Engineer: An exposed phenylalanine sits on a loop of our target, an Asp23/Gls24 family envelope stress response protein from Nocardiopsaceae. The binder is a nanobody, numbered sequentially rather than by an antibody scheme.

The target sequence is MAAADGDPGEVARRLVREAERFPDVVELSSGGFGTLTTPVPGGRVLGVAVRDDSVEVGVVVRFGRPLPEIAAELRRGLTPVAGGRTVHVSVEDVVAGLRDGARTGG

The starting binder is EVQLAESGGGLVEPGGSLRLSCAASGRPVSEVIMGWGRQAPGKQRELVATITRRGTTLYVDSVKGRFTISRDNAKNTVYLQMNSLKPEDTAVYYCNAYDSSGSGDNSDSWGQGTQVTVSS

Folding the sequences together gives this model.
Amino acid sequence: MAAADGDPGEVARRLVREAERFPDVVELSSGGFGTLTTPVPGGRVLGVAVRDDSVEVGVVVRFGRPLPEIAAELRRGLTPVAGGRTVHVSVEDVVAGLRDGARTGG
Amino acid sequence: EVQLAESGGGLVEPGGSLRLSCAASGRPVSEVIMGWGRQAPGKQRELVATITRRGTTLYVDSVKGRFTISRDNAKNTVYLQMNSLKPEDTAVYYCNAYDSSGSGDNSDSWGQGTQVTVSS
């Protein structure tokens, strides 16, 4: 049903779920100005700003892989669930991947 | 758009030191994610060090304790201090800026690279 893909809140939740599947992504981020959010009944979805023709997805990522590769992979993987909107990925921060050998490659 | 110019590369003996500089223009270095990568002959480019917008520094294990990334906001310049250099550090070193600000696509900028050769 086309209405589900048009609802900004549902688009935002789908984008969060898909972004969290990427091994490089630690968490979604609302950005330095707190503006990367989408209002929903009872609150807001953090980390995604859904606009008429675009979405912006803010992420915190693990250190290791080149950021442009991570951002490009996210953009490609999120585009199918963006409801026809252009996807912009904003890497808001980088954190250490805790080195124990088992988890640094994702 | 961020434009980057590296300098400070050269030939050095094992155990020696070099300081690489990366002069940036177009954006304040404090507003983008800055870093250094390197590419040795016959190998893939690897990330070496990153300094985040907040100033957190991150390093690959092979250089921890030997390399220090730093930032001088007044000069809009990022440095890589490389100490205790080893032949394995021989590579072309590239400065990198990743601009995630604004309302659109992130942009990625690389310098032209500066050669570091550690000869035993």

Analyst: All the structures and binding effects here are computed, not measured. That phenylalanine is the target's Phe63, which meets the binder's Leu47, Thr50, Leu58 and Val60. Nearby, the binder also covers the target's helix at Leu67 and Pro68 and its strand residues from Val89 to Val95.

Engineer: True or false: with T52F, the binder holds the target less well than the starting design.

Analyst: True, it is predicted to bind far less well. The binder's Thr52, in CDR2, rests against the target's Val94, and with phenylalanine there is no reliable bound arrangement. A ring might seem a good partner for valine, but it probably needs more room than this spot offers.

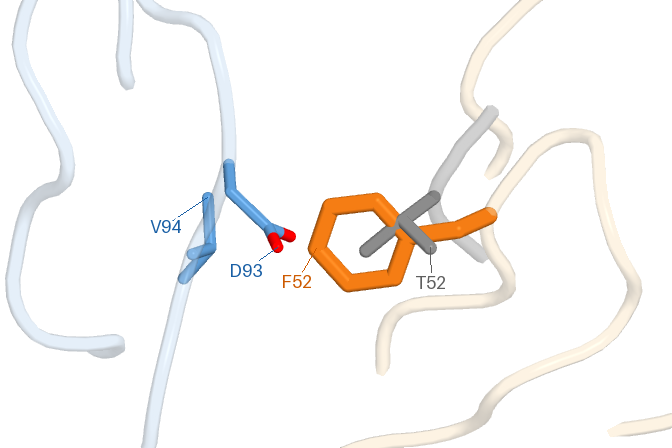
T52F beside the target's Asp93 and Val94, with the old side chain gray, the new one orange and target residues blue. Dashes in these pictures mark polar contacts in a single prediction; a bond that most other predictions lack is treated as absent in the text.

Engineer: Does I33N reduce the binder's hold on the target?

Analyst: Yes, the predicted hold drops sharply. Ile33 in CDR1 lies against the target's Leu67 and Val94, and the asparagine mutant finds no convincing placement. Burying an amide among hydrocarbon side chains likely costs it hydrogen bonds to water with nothing in return.

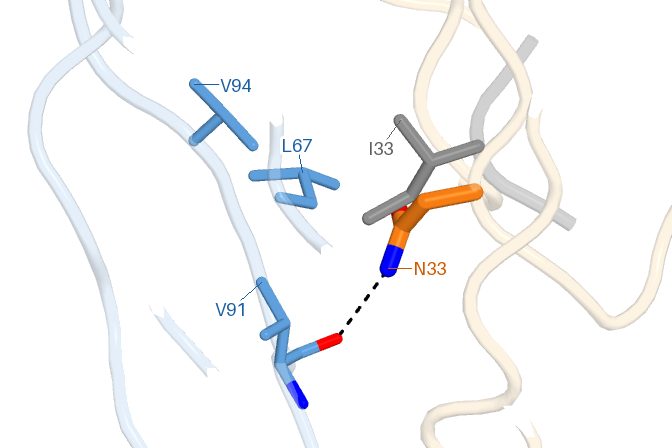
I33N with the target's Leu67, Val91 and Val94.

Engineer: Is Y98E/S103N a stronger or weaker binder than the running best?

Analyst: Much weaker, as modelled. In CDR3, Tyr98 covers the target's Leu67, Pro68 and Val91, while Ser103 only grazes its His88. The mutant has no dependable pose. I suspect the charge placed on a nonpolar patch, though the two mutations can't be separated.

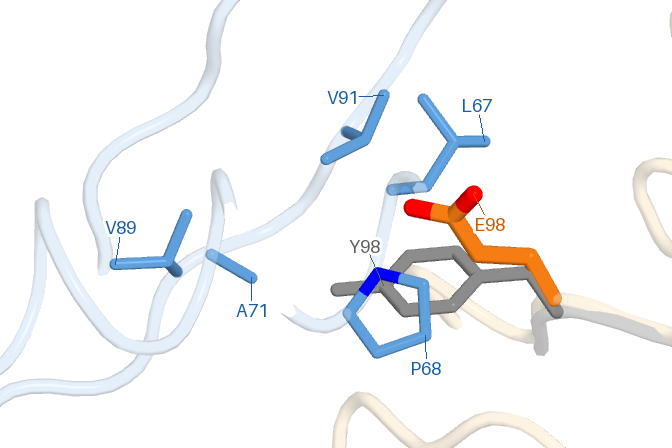
Y98E laid onto the earlier pose, near the target's Leu67, Pro68 and Val91.

Engineer: What is your verdict on G104S: a help, a hindrance, or neither?

Analyst: A predicted help, and it becomes the running best. Gly104 in CDR3 brushes the target's His88, Ser104 makes no lasting contact, and the binder's Leu47 loses touch with Phe63. The contacts don't explain the gain. Serine may restrain a loop that glycine leaves flexible.

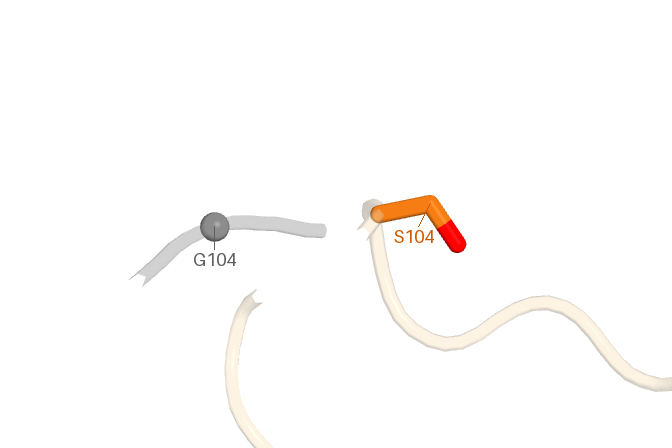
G104S with the old binder laid onto the new pose, and no target residue close enough to draw.

Engineer: Tell me whether T50F/S100H leaves binding better or worse.

Analyst: Far worse, by prediction. Thr50 in CDR2 touches the target's Phe63. Ser100 in CDR3 nestles against the target's Ser90 and Val91 and hydrogen bonds with both. With rings at both positions, no credible complex emerges. Either could be crowding a close fit.

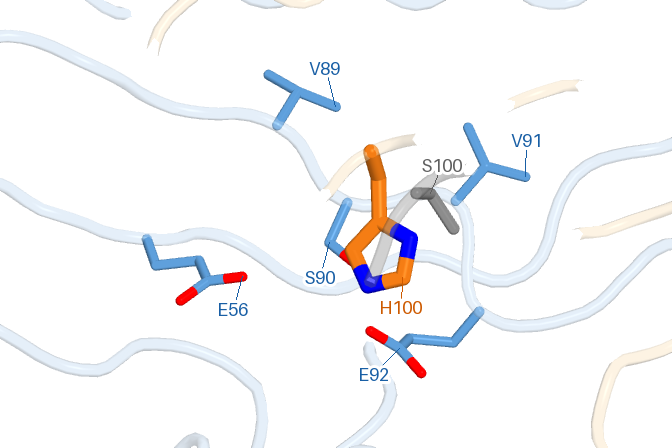
S100H near the target's Val89, Ser90 and Val91.

Engineer: Would R54K/L58A be a stronger or a weaker candidate?

Analyst: Much stronger, the predictions suggest, so both CDR2 mutations join G104S in the running best. Lys54 keeps arginine's salt bridge to the target's Asp93 and also lies against it. Leu58 spans the target's Phe63, Val94, Val95 and Ala96, whereas Ala58 keeps only Phe63.

Elsewhere, the binder's Ile33 reaches Val91, Leu47 regains Phe63, and Thr52 hydrogen bonds to Asp93, although Arg53 loses its packing and backbone hydrogen bond with Glu92. A smaller residue at 58 may let the surfaces settle together, but neither mutation can take the credit alone.

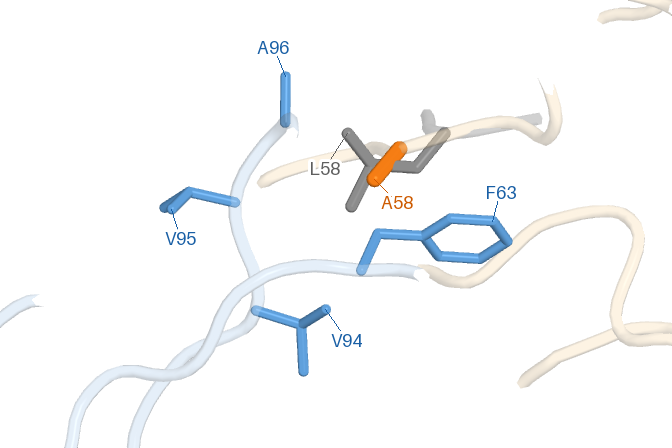
L58A with the target's Phe63, Val94, Val95 and Ala96.

Engineer: True or false: A58R/G102S binds less well than the running best.

Analyst: True, and the predicted loss is large. Ala58 touches the target's Phe63, and Gly102 in CDR3 just skims its Glu56. The mutant cannot be placed with confidence. A long, charged arginine seems ill suited to the nonpolar surface around Phe63, though the serine may contribute.

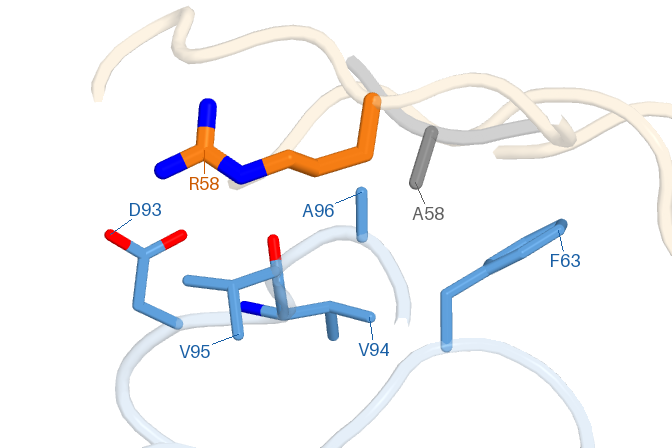
A58R near the target's Phe63, Asp93, Val94 and Val95.

Engineer: Does N106D weaken the hold?

Analyst: No, the computed hold becomes firmer, and this is now the running best. By this stage Asn106 in CDR3 only grazes the target's Pro68, Ala71 and Arg75. Aspartate has nearly the same shape but is negatively charged, and it forms a salt bridge with Arg75 on the helix. That plausibly outweighs the packing lost between the binder's Thr56 and Val95, and between its Ser100 and Val91.

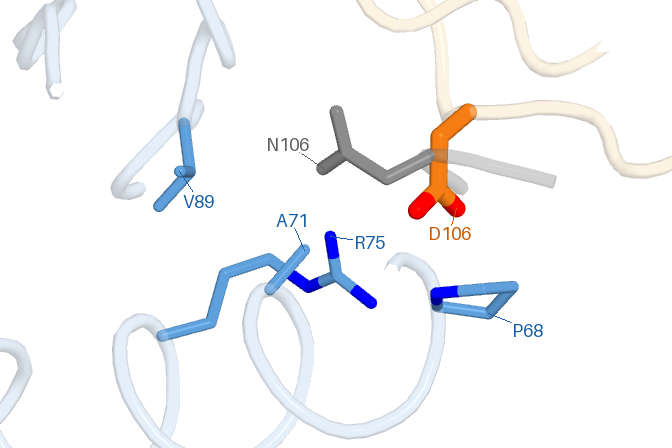
N106D with the target's Pro68, Ala71, Arg75 and Val89.

Engineer: Is A58W/G102K stronger or weaker than the running best?

Analyst: Far weaker in the prediction. Ala58 now sits against the target's Phe63 and Val95, while Gly102 is at the fringe of its Glu56 and His88. No trustworthy pose remains, so nothing suggests that the lysine pairs with Glu56. Tryptophan may be too bulky, but both mutations are suspects.

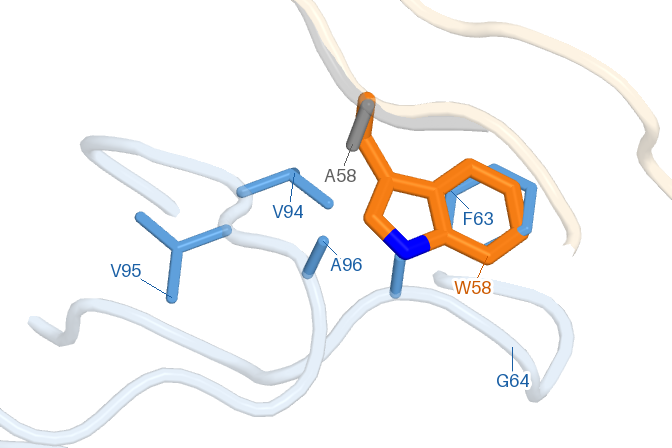
A58W laid onto the earlier pose, near the target's Phe63, Val94 and Val95.

Engineer: Is T50Y/S100M a help, a hindrance, or neither?

Analyst: A major hindrance to predicted binding. Tyr50 keeps threonine's contact with the target's Phe63 and adds Leu67, and the binder's Leu47 picks up Arg65. Met100 leans on the target's Ser90 and Val91 but lacks serine's hydrogen bond to the Val91 backbone. The extra packing may not repay that loss, or the tyrosine may itself fit poorly.

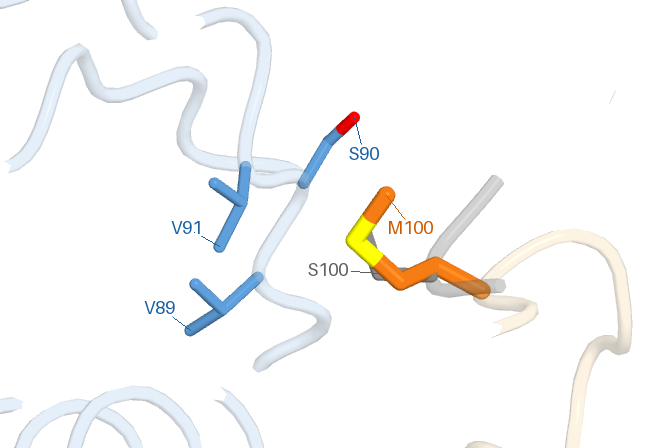
S100M with the target's Val89, Ser90 and Val91.

Engineer: Does G102L leave binding better or worse?

Analyst: Worse, as computed. Glycine is in slight contact with the target's Glu56 and His88, and leucine finds no stable partner. The binder's Ser100 gains packing against Ser90, but its Asp106 loses the salt bridge to Arg75. Leucine perhaps reshapes CDR3, disturbing a contact further along the loop.

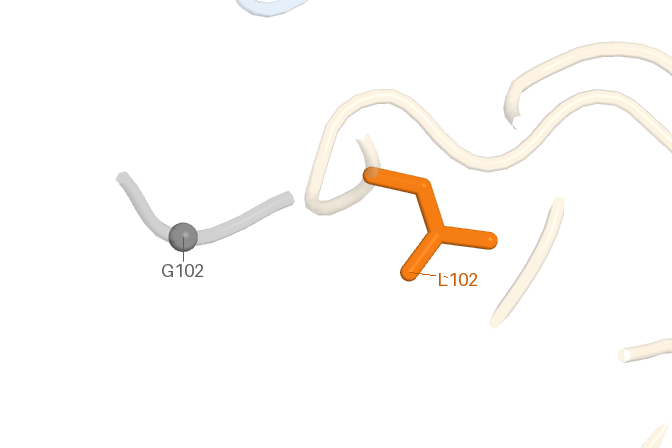
G102L with the old binder laid onto the new pose, and no target residue near enough to show.

Engineer: Would Y98M make a stronger or a weaker candidate?

Analyst: A much weaker one, it appears from the prediction. Tyrosine's contacts with the target's Leu67, Pro68 and Val91 give way to no settled pose. Methionine is hydrophobic and this is the only mutation, so being nonpolar seems insufficient. The patch probably favors a broad, rigid ring.

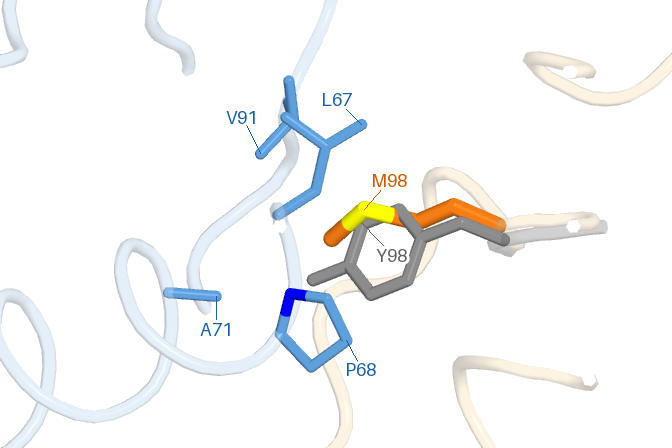
Y98M with the target's Leu67, Pro68, Ala71 and Val91.

Engineer: True or false: A58Y binds less well than the running best.

Analyst: True, it is expected to bind much less well. Alanine fits against the target's Phe63 and Val95, while tyrosine leaves the binding mode uncertain. With no second mutation involved, this supports the idea that space at 58 is tight.

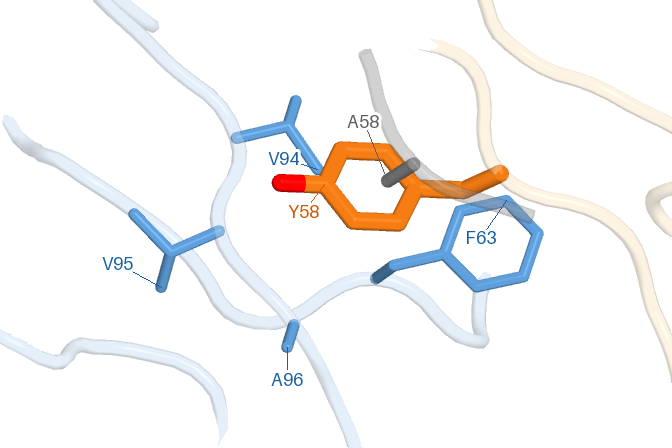
A58Y near the target's Phe63, Val94, Val95 and Ala96.

Engineer: Does I33E/S100T loosen the hold?

Analyst: Yes, the modelled hold is greatly reduced. Ile33 now contacts the target's Leu67 and Val91, and Ser100 hydrogen bonds to the Val91 backbone. The mutant yields no reliable complex. Threonine keeps a hydroxyl, so glutamate on a nonpolar patch is the likelier cause, in line with I33N, but threonine isn't cleared.

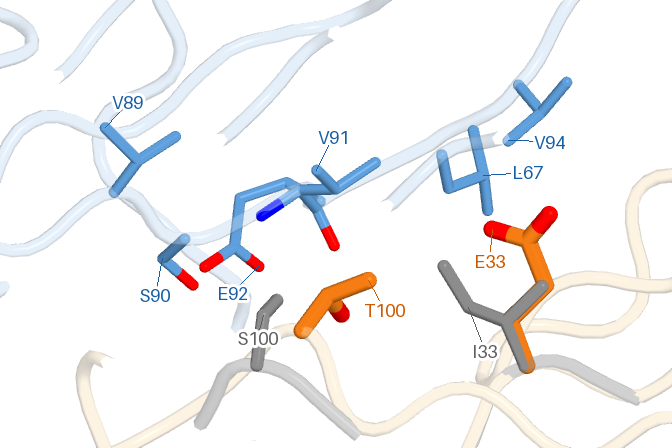
I33E/S100T laid onto the earlier pose, near the target's Leu67, Ser90, Val91 and Val94.

Engineer: Is A58I a stronger or weaker binder?

Analyst: Considerably weaker, by prediction. Isoleucine keeps alanine's contacts with the target's Phe63 and Val95 and adds Val94 and Ala96, much like the original leucine. Meanwhile the binder's Thr56 loses its hydrogen bond and packing with Asp93. The larger side chain may prop CDR2 away from the strand, so that touching more at one position costs a neighbor its grip.

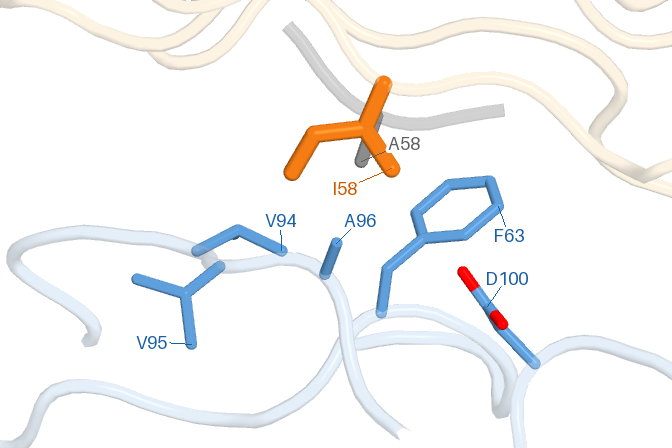
A58I with the target's Phe63, Val94, Val95 and Ala96.

Engineer: What is your verdict on S103A?

Analyst: Neither a help nor a hindrance to predicted binding, so serine stays. Ser103 now lies against the target's His88 and hydrogen bonds to it through the binder's backbone. Alanine loses the packing but keeps the bond, which probably explains why the hydroxyl is dispensable.

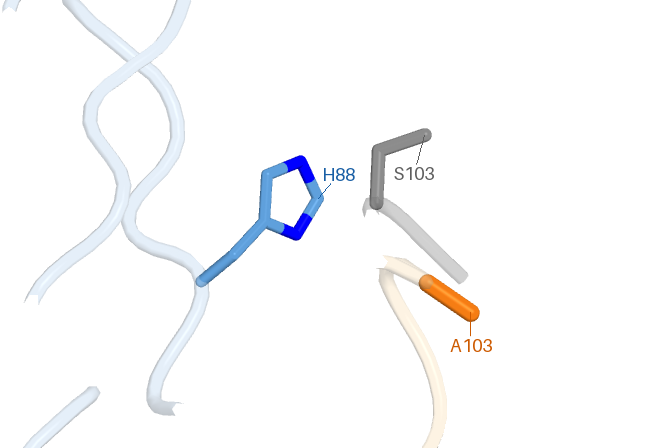
S103A beside the target's His88.

Engineer: Tell me whether S104R leaves binding better or worse.

Analyst: Neither; computed binding looks about equal, and the running best keeps serine. Both residues only brush the target's His88. The position seems exposed enough to accommodate a long, charged side chain without benefiting from it.

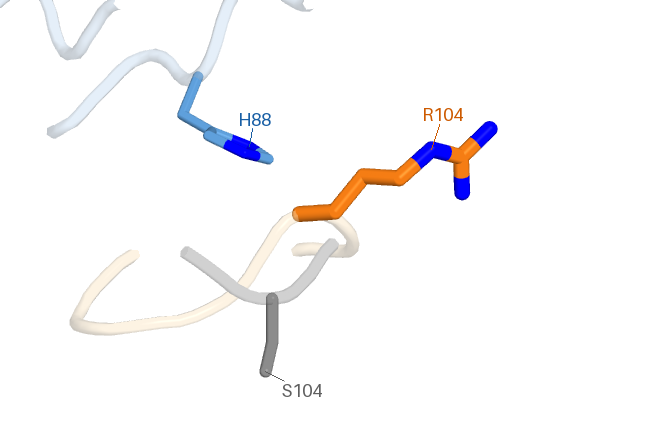
S104R beside the target's His88.

Engineer: Would I33V/T50G be a stronger or a weaker candidate?

Analyst: Far weaker, going by the prediction. Ile33 meets the target's Leu67 and Val91, and Thr50 meets its Phe63. Trimming both leaves no convincing bound structure. Either could open a gap, and glycine could also loosen the binder's own strand.

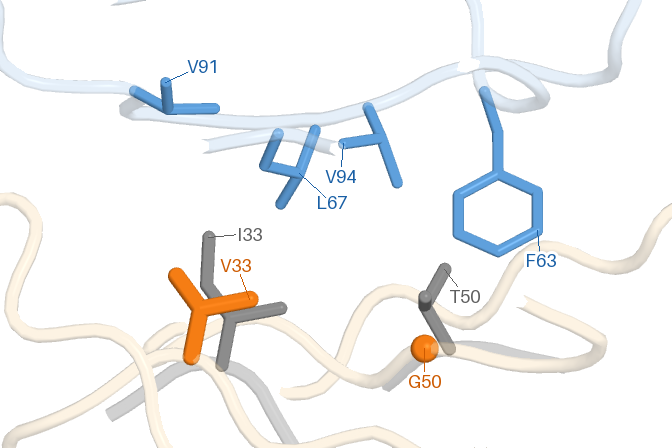
I33V/T50G with the target's Phe63, Leu67, Val91 and Val94.

Engineer: True or false: T50I/S104N binds less well than the running best.

Analyst: True, it is predicted to bind less well. Ile50 retains threonine's contact with the target's Phe63 and adds Val94, while Asn104, like serine, only skims His88. The binder's Val60 comes away from Phe63, and Thr56 no longer packs against Asp93. Since 104 tolerates arginine, I lean toward isoleucine shifting the fit, though it isn't tested alone.

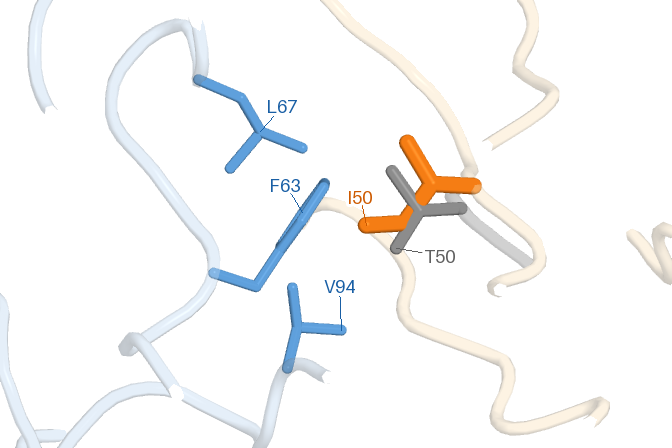
T50I near the target's Phe63, Leu67 and Val94.

Engineer: Which design is best overall?

Analyst: The one carrying R54K/L58A/G104S/N106D. It is predicted to bind far better than the starting design, with a confidently modelled interface.

Its sequence is EVQLAESGGGLVEPGGSLRLSCAASGRPVSEVIMGWGRQAPGKQRELVATITRKGTTAYVDSVKGRFTISRDNAKNTVYLQMNSLKPEDTAVYYCNAYDSSGSSDDSDSWGQGTQVTVSS

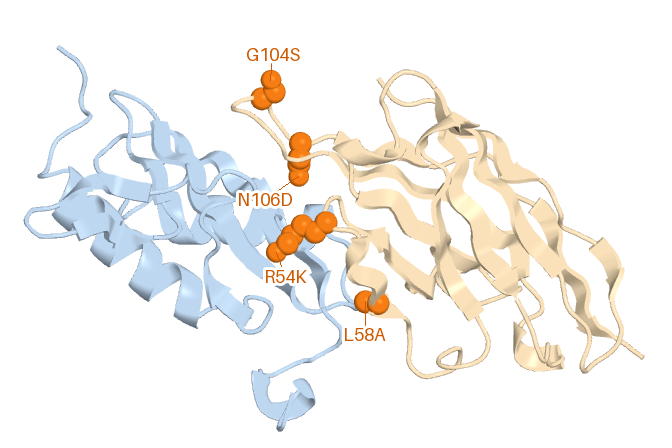
The whole final complex, with the target pale blue, the binder pale orange and the side chains that differ from the start as orange spheres.

Engineer: So what does this target want from a binder?

Analyst: The predictions favor a close-fitting nonpolar center with polar contacts around it. The target's Leu67, Pro68 and Val91 suit the binder's hydrophobic Ile33 and aromatic Tyr98, with Asp108 also against Pro68. Phe63 is cradled by the binder's Leu47, Thr50, Ala58 and Val60, and position 58 does best small.

Along the target's strand, small hydroxyl side chains are favored: the binder's Thr52 and Thr56 hydrogen bond to Asp93, and Ser100 to the Val91 backbone. Complementary charges pair the binder's Arg53 with Glu92 and its Asp106 with Arg75. Near His88, position 103 accepts alanine and 104 accepts arginine, though serine at 104 outperforms glycine.

The predictions argue against bulk at 52 or 58, polar residues at 33, losing the ring at 98, and leucine in place of Gly102. Every mutant altering Thr50 or Ser100 also fares worse, though always alongside another mutation. Above all, they favor preserving the fit of neighboring residues over adding contacts with a larger side chain.